# Designing a minibinder against a carboxypeptidase regulatory-like domain

A glycine, the one residue without a side chain, sits between an arginine and a lysine on a strand of our target. That target is a carboxypeptidase regulatory-like domain-containing protein from Pirellulaceae, and its partner here is a helical minibinder of 71 residues.

Target sequence: MALPIIAATGCFGGGSGGPELAKVTGVVTVNGKPVESIQVLFEPQSEARASRGKTDSDGKFEVYYNLNQPGAVLGEHHVQFELKGEGSDQKLIPAKYAFGAKGIIAEVTQEGPNEFQFDLTGK

Starting binder: MSAAERIHERFDREKERFRRLSSEREFERAFEEIRREVYSSDIPLLMSEKEIELVMEDAMFDVEEYVRKHR

Predicted complex (target, then binder):
């Protein structure tokens, strides 16, 4: 099956025909320190496409649904993290927060603000 | 080089092409070309379809970030 998600036909949708999205931003720290280049995955508890962001040098991120649509679908998400980049230390992300794990539960609402502080702790 | 790394490298090689495209349709066509190439290679013998799709989504996000940063 080549179409694992409902957004396959609108893989790079920029129109108004997609799901309702809300702006999502935040900050990530790992054991008290901001970390750049963490990929932040907002995996919805629905069949909708996940939204992704990447932290900057201050640990700040904004998520995108696709190239031109910032935000994430409304509702509950399991937020997961992965440190990307050549030479990066993947073990800086505690396993309980990594892609495939339970992650952190966050609710994205229409009213907002959807501004999250994710303080990842552990070994 | 692993199959997942091959997928990432293939998408990264195309990032300047994606940066120069201007429409959603052109993006979809470029993505589908790479997808067909991946499925026509030996990668499906090395990875499940679910793994391939996940890796392609992750690779495409990196391309999209590049495009947003450089347009």
């Amino acid at each position: 099956m080549a179409l694992p998600i409902i957004a396959a036909t609108g893989c790079f949708g920029g129109g108004s025909g997609g799901p309702e999205l809300a702006k999502v931003t935040g900050v990530v720290t790992v054991n008290g320190k901001p970390v750049e280049s963490i990929q932040v995955l907002f995996e919805p508890q629905s069949e909708a496409r996940a939204s992704r962001g990447k932290t900057d040098s201050d640990g700040k991120f904004e998520v995108y649904y696709n190239l031109n649509q910032p935000g994430a679908v409304l509702g509950e998400h399991h937020v997961q993290f992965e440190l990307k980049g050549e030479g990066s230390d993947q073990k800086l992300i505690p396993a309980k927060y990594a892609f495939g794990a339970k992650g952190i539960i966050a609710e994205v609402t229409q009213e907002g603000p959807n501004e999250f502080q994710f303080d990842l702790t552990g070994k | 080089m692993s199959a997942a790394e091959r997928i990432h490298e293939r998408f990264d090689r195309e990032k300047e092409r994606f940066r120069r495209l201007s429409s959603e349709r052109e993006f979809e066509r470029a993505f589908e070309e790479i997808r067909r190439e991946v499925y026509s290679s030996d990668i499906p013998l090395l990875m499940s379809e679910k793994e391939i799709e996940l890796v392609m989504e992750d690779a495409m996000f990196d391309v999209e970030e590049y495009v947003r940063k450089h347009r």

All structures are computed, and every statement about binding rests on a prediction, not a measurement. Each variant is made from the running best and compared with it. The starting design has no reliable pose on the target.

## E24D

E24D leaves predicted binding essentially unchanged. The substitution shortens an acidic side chain in the binder's second helix, and neither version docks convincingly. The starting design remains the running best.

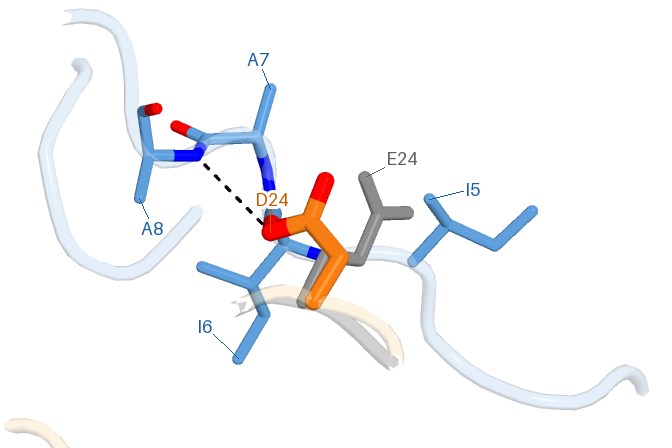
E24D near target I5, I6, A7 and A8, with the old binder overlaid on the new pose, the old side chain gray, the new one orange and target residues blue. Each close-up shows one of several predicted models, with close polar atoms joined by dashes; some don't hold up in repeat predictions, and the text doesn't count them.

## E53I

The E53I variant is predicted to bind better and becomes the running best. A defined pose now emerges, yet I53, in the binder's fourth helix, makes no consistent contact with the target. The benefit of replacing this charge with a hydrophobic group may therefore be indirect.

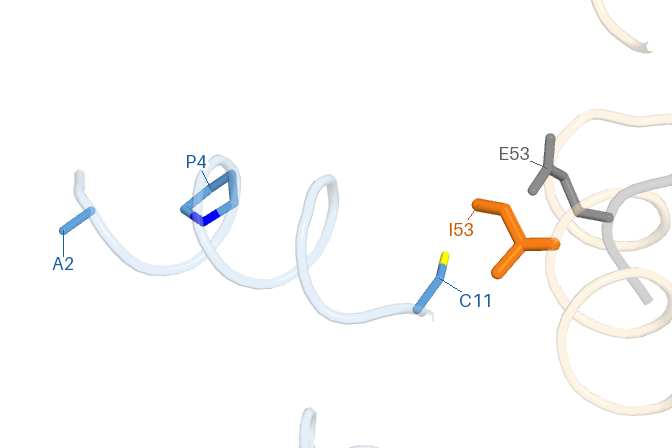
E53I with target A2, P4 and C11.

## F27R

For F27R the predicted effect is negative, so we keep phenylalanine. In the running best, F27 reaches from the second helix to target L67. With arginine the pose becomes unreliable, plausibly because a charged group is a poor partner for leucine.

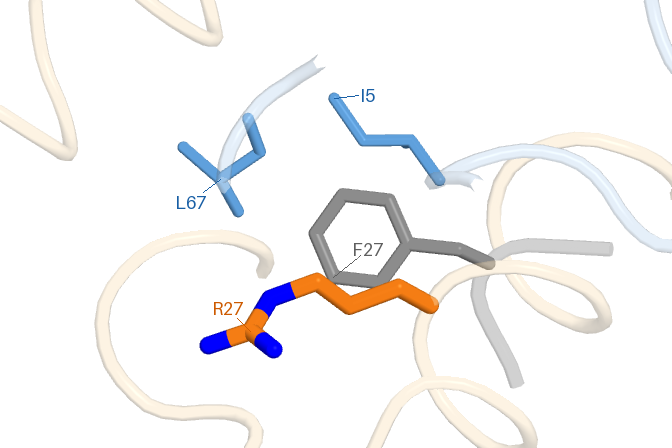
F27R with target I5 and L67.

## F61W + E64W

F61W + E64W is expected to be a much weaker binder and is dropped. Both positions lie in the fourth helix: F61 rests against target Q39, R52, G53 and K54, while E64 touches target L67. The two tryptophans leave no trustworthy pose, and we cannot apportion the loss between them.

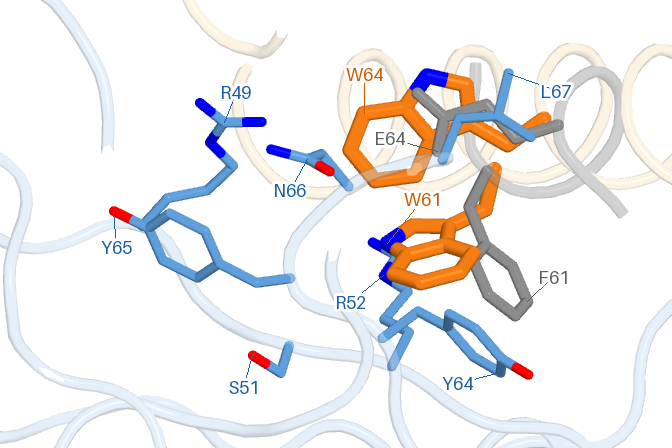
F61W + E64W with target R49, S51, R52, Y64, Y65, N66 and L67.

## E28Q + F61W

E28Q + F61W is far inferior by the score and is also discarded. Binder E28 has no persistent target contact at this stage, whereas F61 covers the glycine-containing strand. The pose is again lost. Suspicion falls on the shared F61W, although neither variant isolates it.

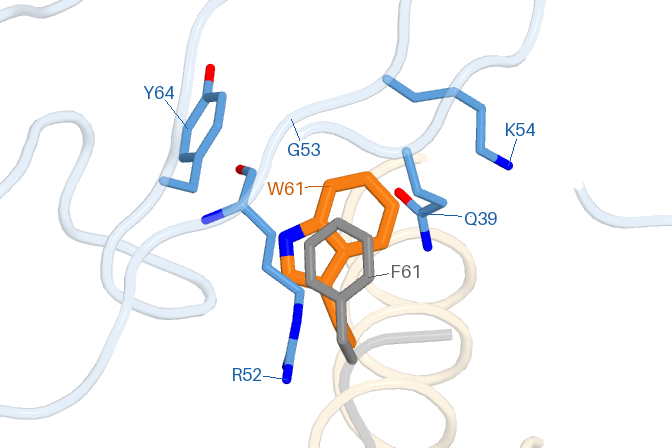
F61W with target Q39, R52, G53, K54 and Y64.

## F61H

F61H is predicted to destabilize the complex greatly, and F61 stays. This substitution alone is enough to lose the pose. Target G53 presumably leaves a flat patch, bordered by the hydrocarbon stems of R52 and K54, that suits a phenyl ring better than a smaller, polar imidazole.

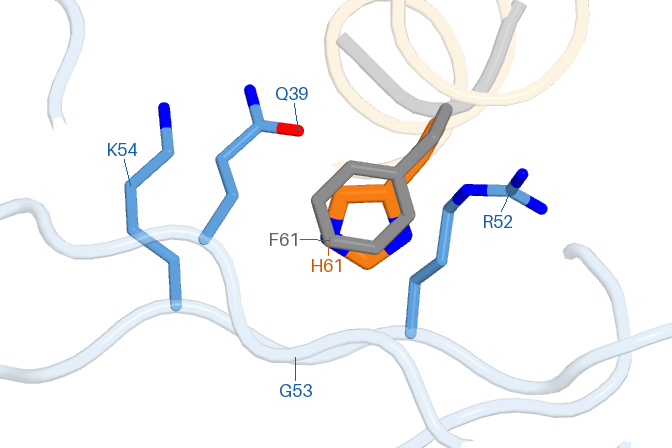
F61H with target Q39, R52, G53 and K54.

## L54F

L54F is expected to be a stronger binder, and we carry it forward. Binder L54 only grazes target R52, but F54 reaches target L41 and F99, reasonable hydrophobic partners for a larger ring. As the pose shifts, binder D58 also forms a salt bridge with target K84 and escapes the like charge of target E82. Both packing and electrostatics may contribute.

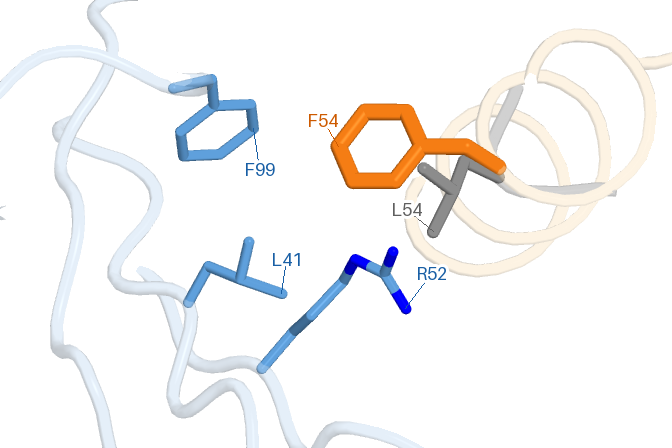
L54F with target L41, R52 and F99.

## E24K + F27M

E24K + F27M is predicted to bind worse and is set aside. Binder position 24, previously without a lasting contact, now brushes target T9, F12, G13 and G15. M27 keeps target L67 and adds F12, which binder E28 also meets in the shifted pose. These added contacts do not explain the decline.

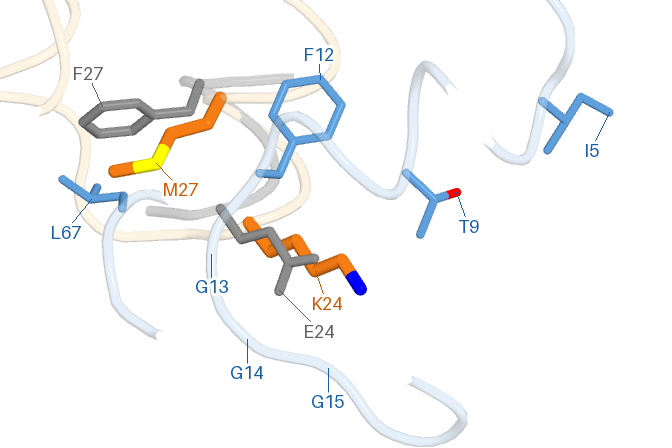
E24K + F27M with target I5, T9, F12, G13, G14, G15 and L67.

## E64Q + R71V

With E64Q + R71V, the predicted effect is strongly negative, and the running best stands. Binder E64 lies against target N66 and L67, and the terminal R71 hydrogen-bonds to target N68. The variant has no dependable pose. Valine cannot make that side-chain bond, but either substitution could be responsible.

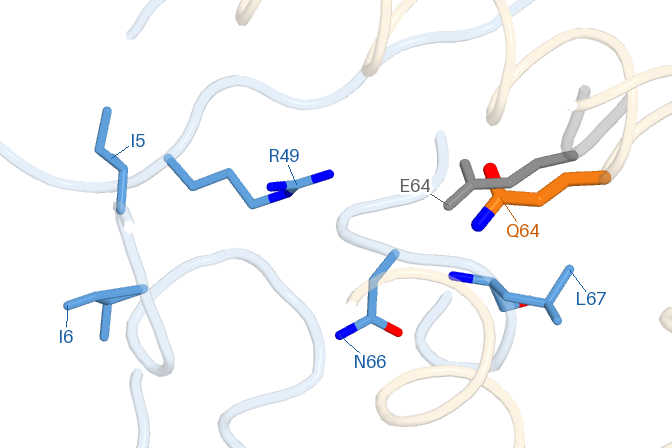
E64Q with target I5, I6, R49, N66 and L67.

## V67I

V67I is predicted to stabilize the complex and is retained. Both side chains reach from the binder's fourth helix to target L67, and isoleucine's extra carbon may improve the fit. The pose also adjusts, bringing binder E24 and F27 against target F12.

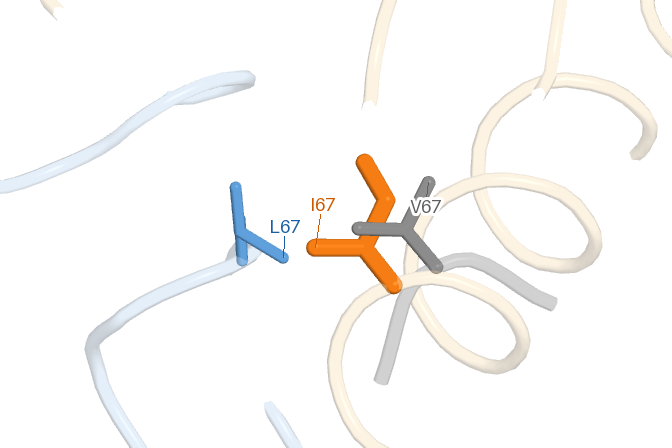
V67I with target L67.

## E64A

E64A is inferior by the score, so glutamate stays. Alanine still touches target L67, but binder E24 parts from target F12, and binder R68 loses its hydrogen bond to the backbone of target N66. Glutamate may help hold these other contacts in place.

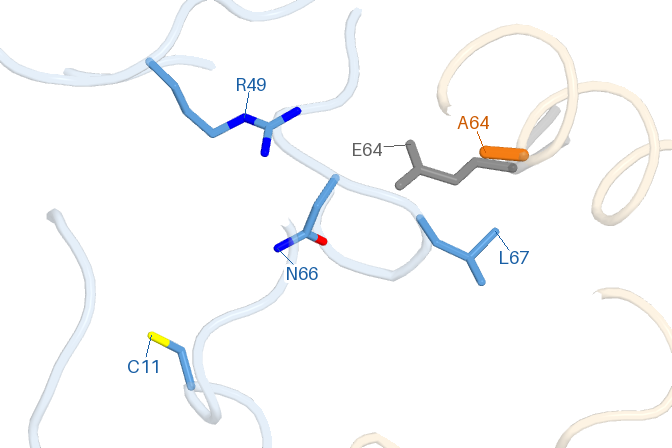
E64A with target C11, R49, N66 and L67.

## F61L

The F61L variant is expected to be a weaker binder and is not kept. Leucine retains target Q39 but gives up R52, G53 and K54. Binder F54 moves from target L41 toward Q39, E82 and K84, and binder R68 loses its backbone partner. Hydrophobicity alone seems insufficient at position 61, where the flat ring probably matters too.

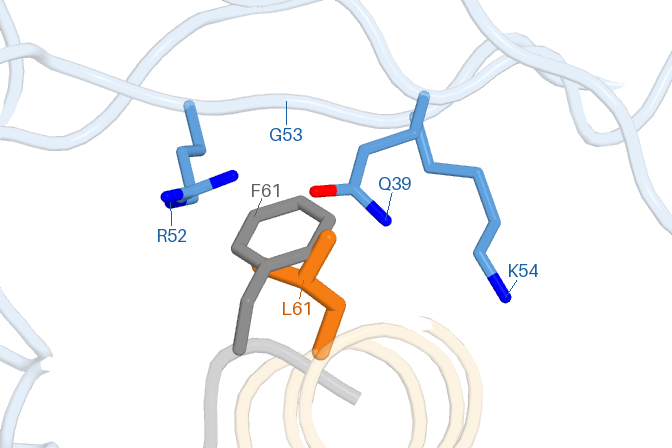
F61L with target Q39, R52, G53 and K54.

## D58S + E65D

D58S + E65D is superior by the score and becomes the running best. S58 gives up the aspartate's salt bridge to target K84, but keeps a hydrogen bond to target Q39 and adds another involving backbone. D65 settles against target K54, which E65 only skims.

In the new pose, binder D62 hydrogen-bonds to target Q39 and pairs with K54, while binder H8 meets target K84. This polar network may outweigh the loss of binder E24's contact with F12 and binder R68's bond to N66. Neither substitution can claim the gain alone.

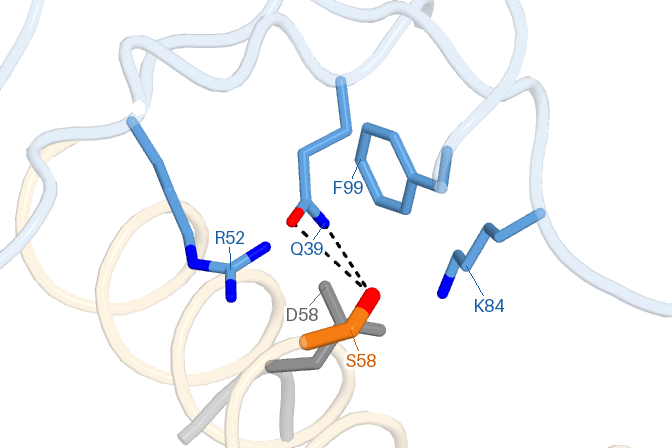
D58S with target Q39, R52, K84 and F99.

## D62S + R71K

D62S + R71K is predicted to bind worse, and we drop it. Binder D62 hydrogen-bonds to target Q39 and forms salt bridges with K54 and K84, whereas serine only just reaches Q39 and K84. K71 loses the arginine's bond to target N68. A new salt bridge from binder D65 to target K54 apparently cannot offset these combined losses.

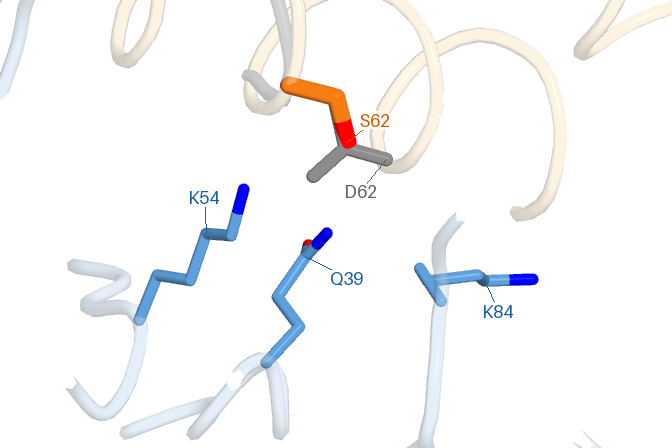
D62S with target Q39, K54 and K84.

## E64W

On its own, E64W is predicted to destabilize the complex, so E64 remains. Tryptophan adds target F12 and N66 to the existing L67 contact, and the shifted pose brings binder F31 onto F12. The contacts offer no clear reason for the loss: a broader footprint need not mean better predicted binding.

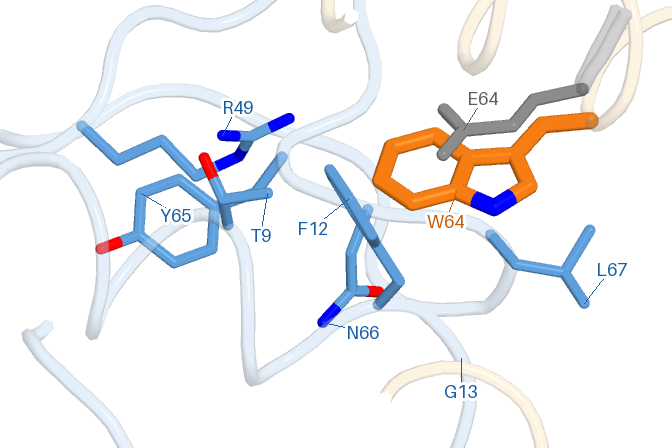
E64W with target T9, F12, G13, R49, Y65, N66 and L67.

## R10L + E32D

For R10L + E32D the predicted effect is positive, and both substitutions are kept. These positions, in the binder's first and second helices, have no regular target contact before or after. The pose shifts, but direct contacts do not account for the gain.

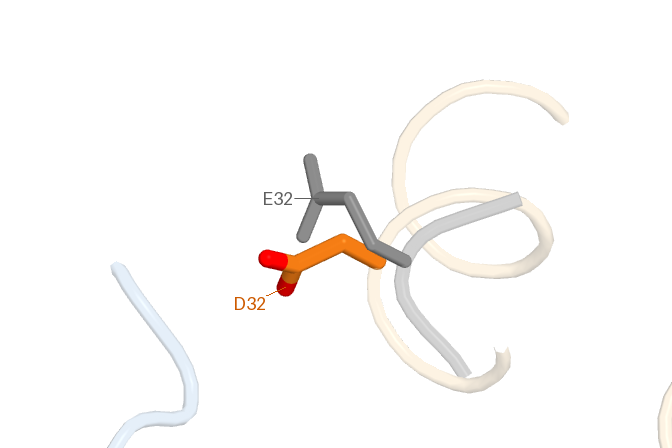
E32D, with no target residue close enough to be drawn.

## The resulting design

The overall best carries R10L + E32D + E53I + L54F + D58S + E65D + V67I. It has a confidently modelled interface and is predicted to bind far better than the start.

Final binder: MSAAERIHELFDREKERFRRLSSEREFERAFDEIRREVYSSDIPLLMSEKEIIFVMESAMFDVEDYIRKHR

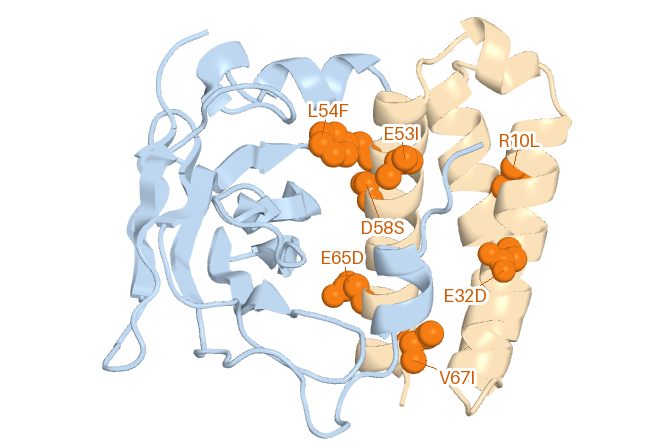
The final complex, with the target pale blue, the binder pale orange and side chains that differ from the start as orange spheres.

## What this target wants

The predictions favor phenylalanine at binder position 61, lying across target Q39 and R52 to K54. Around it belong polar partners: binder S58 and D62 bond to target Q39, D62 pairs with target K54 and K84, and binder E57 pairs with target R52. Phenylalanine is also preferred to leucine at binder position 54, although it is not among the final contacts.

Target L67 favors hydrophobic company from binder F27 and I67, with glutamate kept at binder position 64. Nearby, binder R68 and R71 hydrogen-bond to the target's L67 backbone and N68, respectively. The binder's second helix also covers the target's N-terminal stretch through E24, F27, E28, F31 and R35, though most of these are not tested individually.

The predictions argue against histidine or leucine at binder position 61, arginine at 27, and alanine or tryptophan at 64. Tryptophan at 61 and replacements of D62 or R71 also look unfavorable, but that evidence comes only from paired substitutions.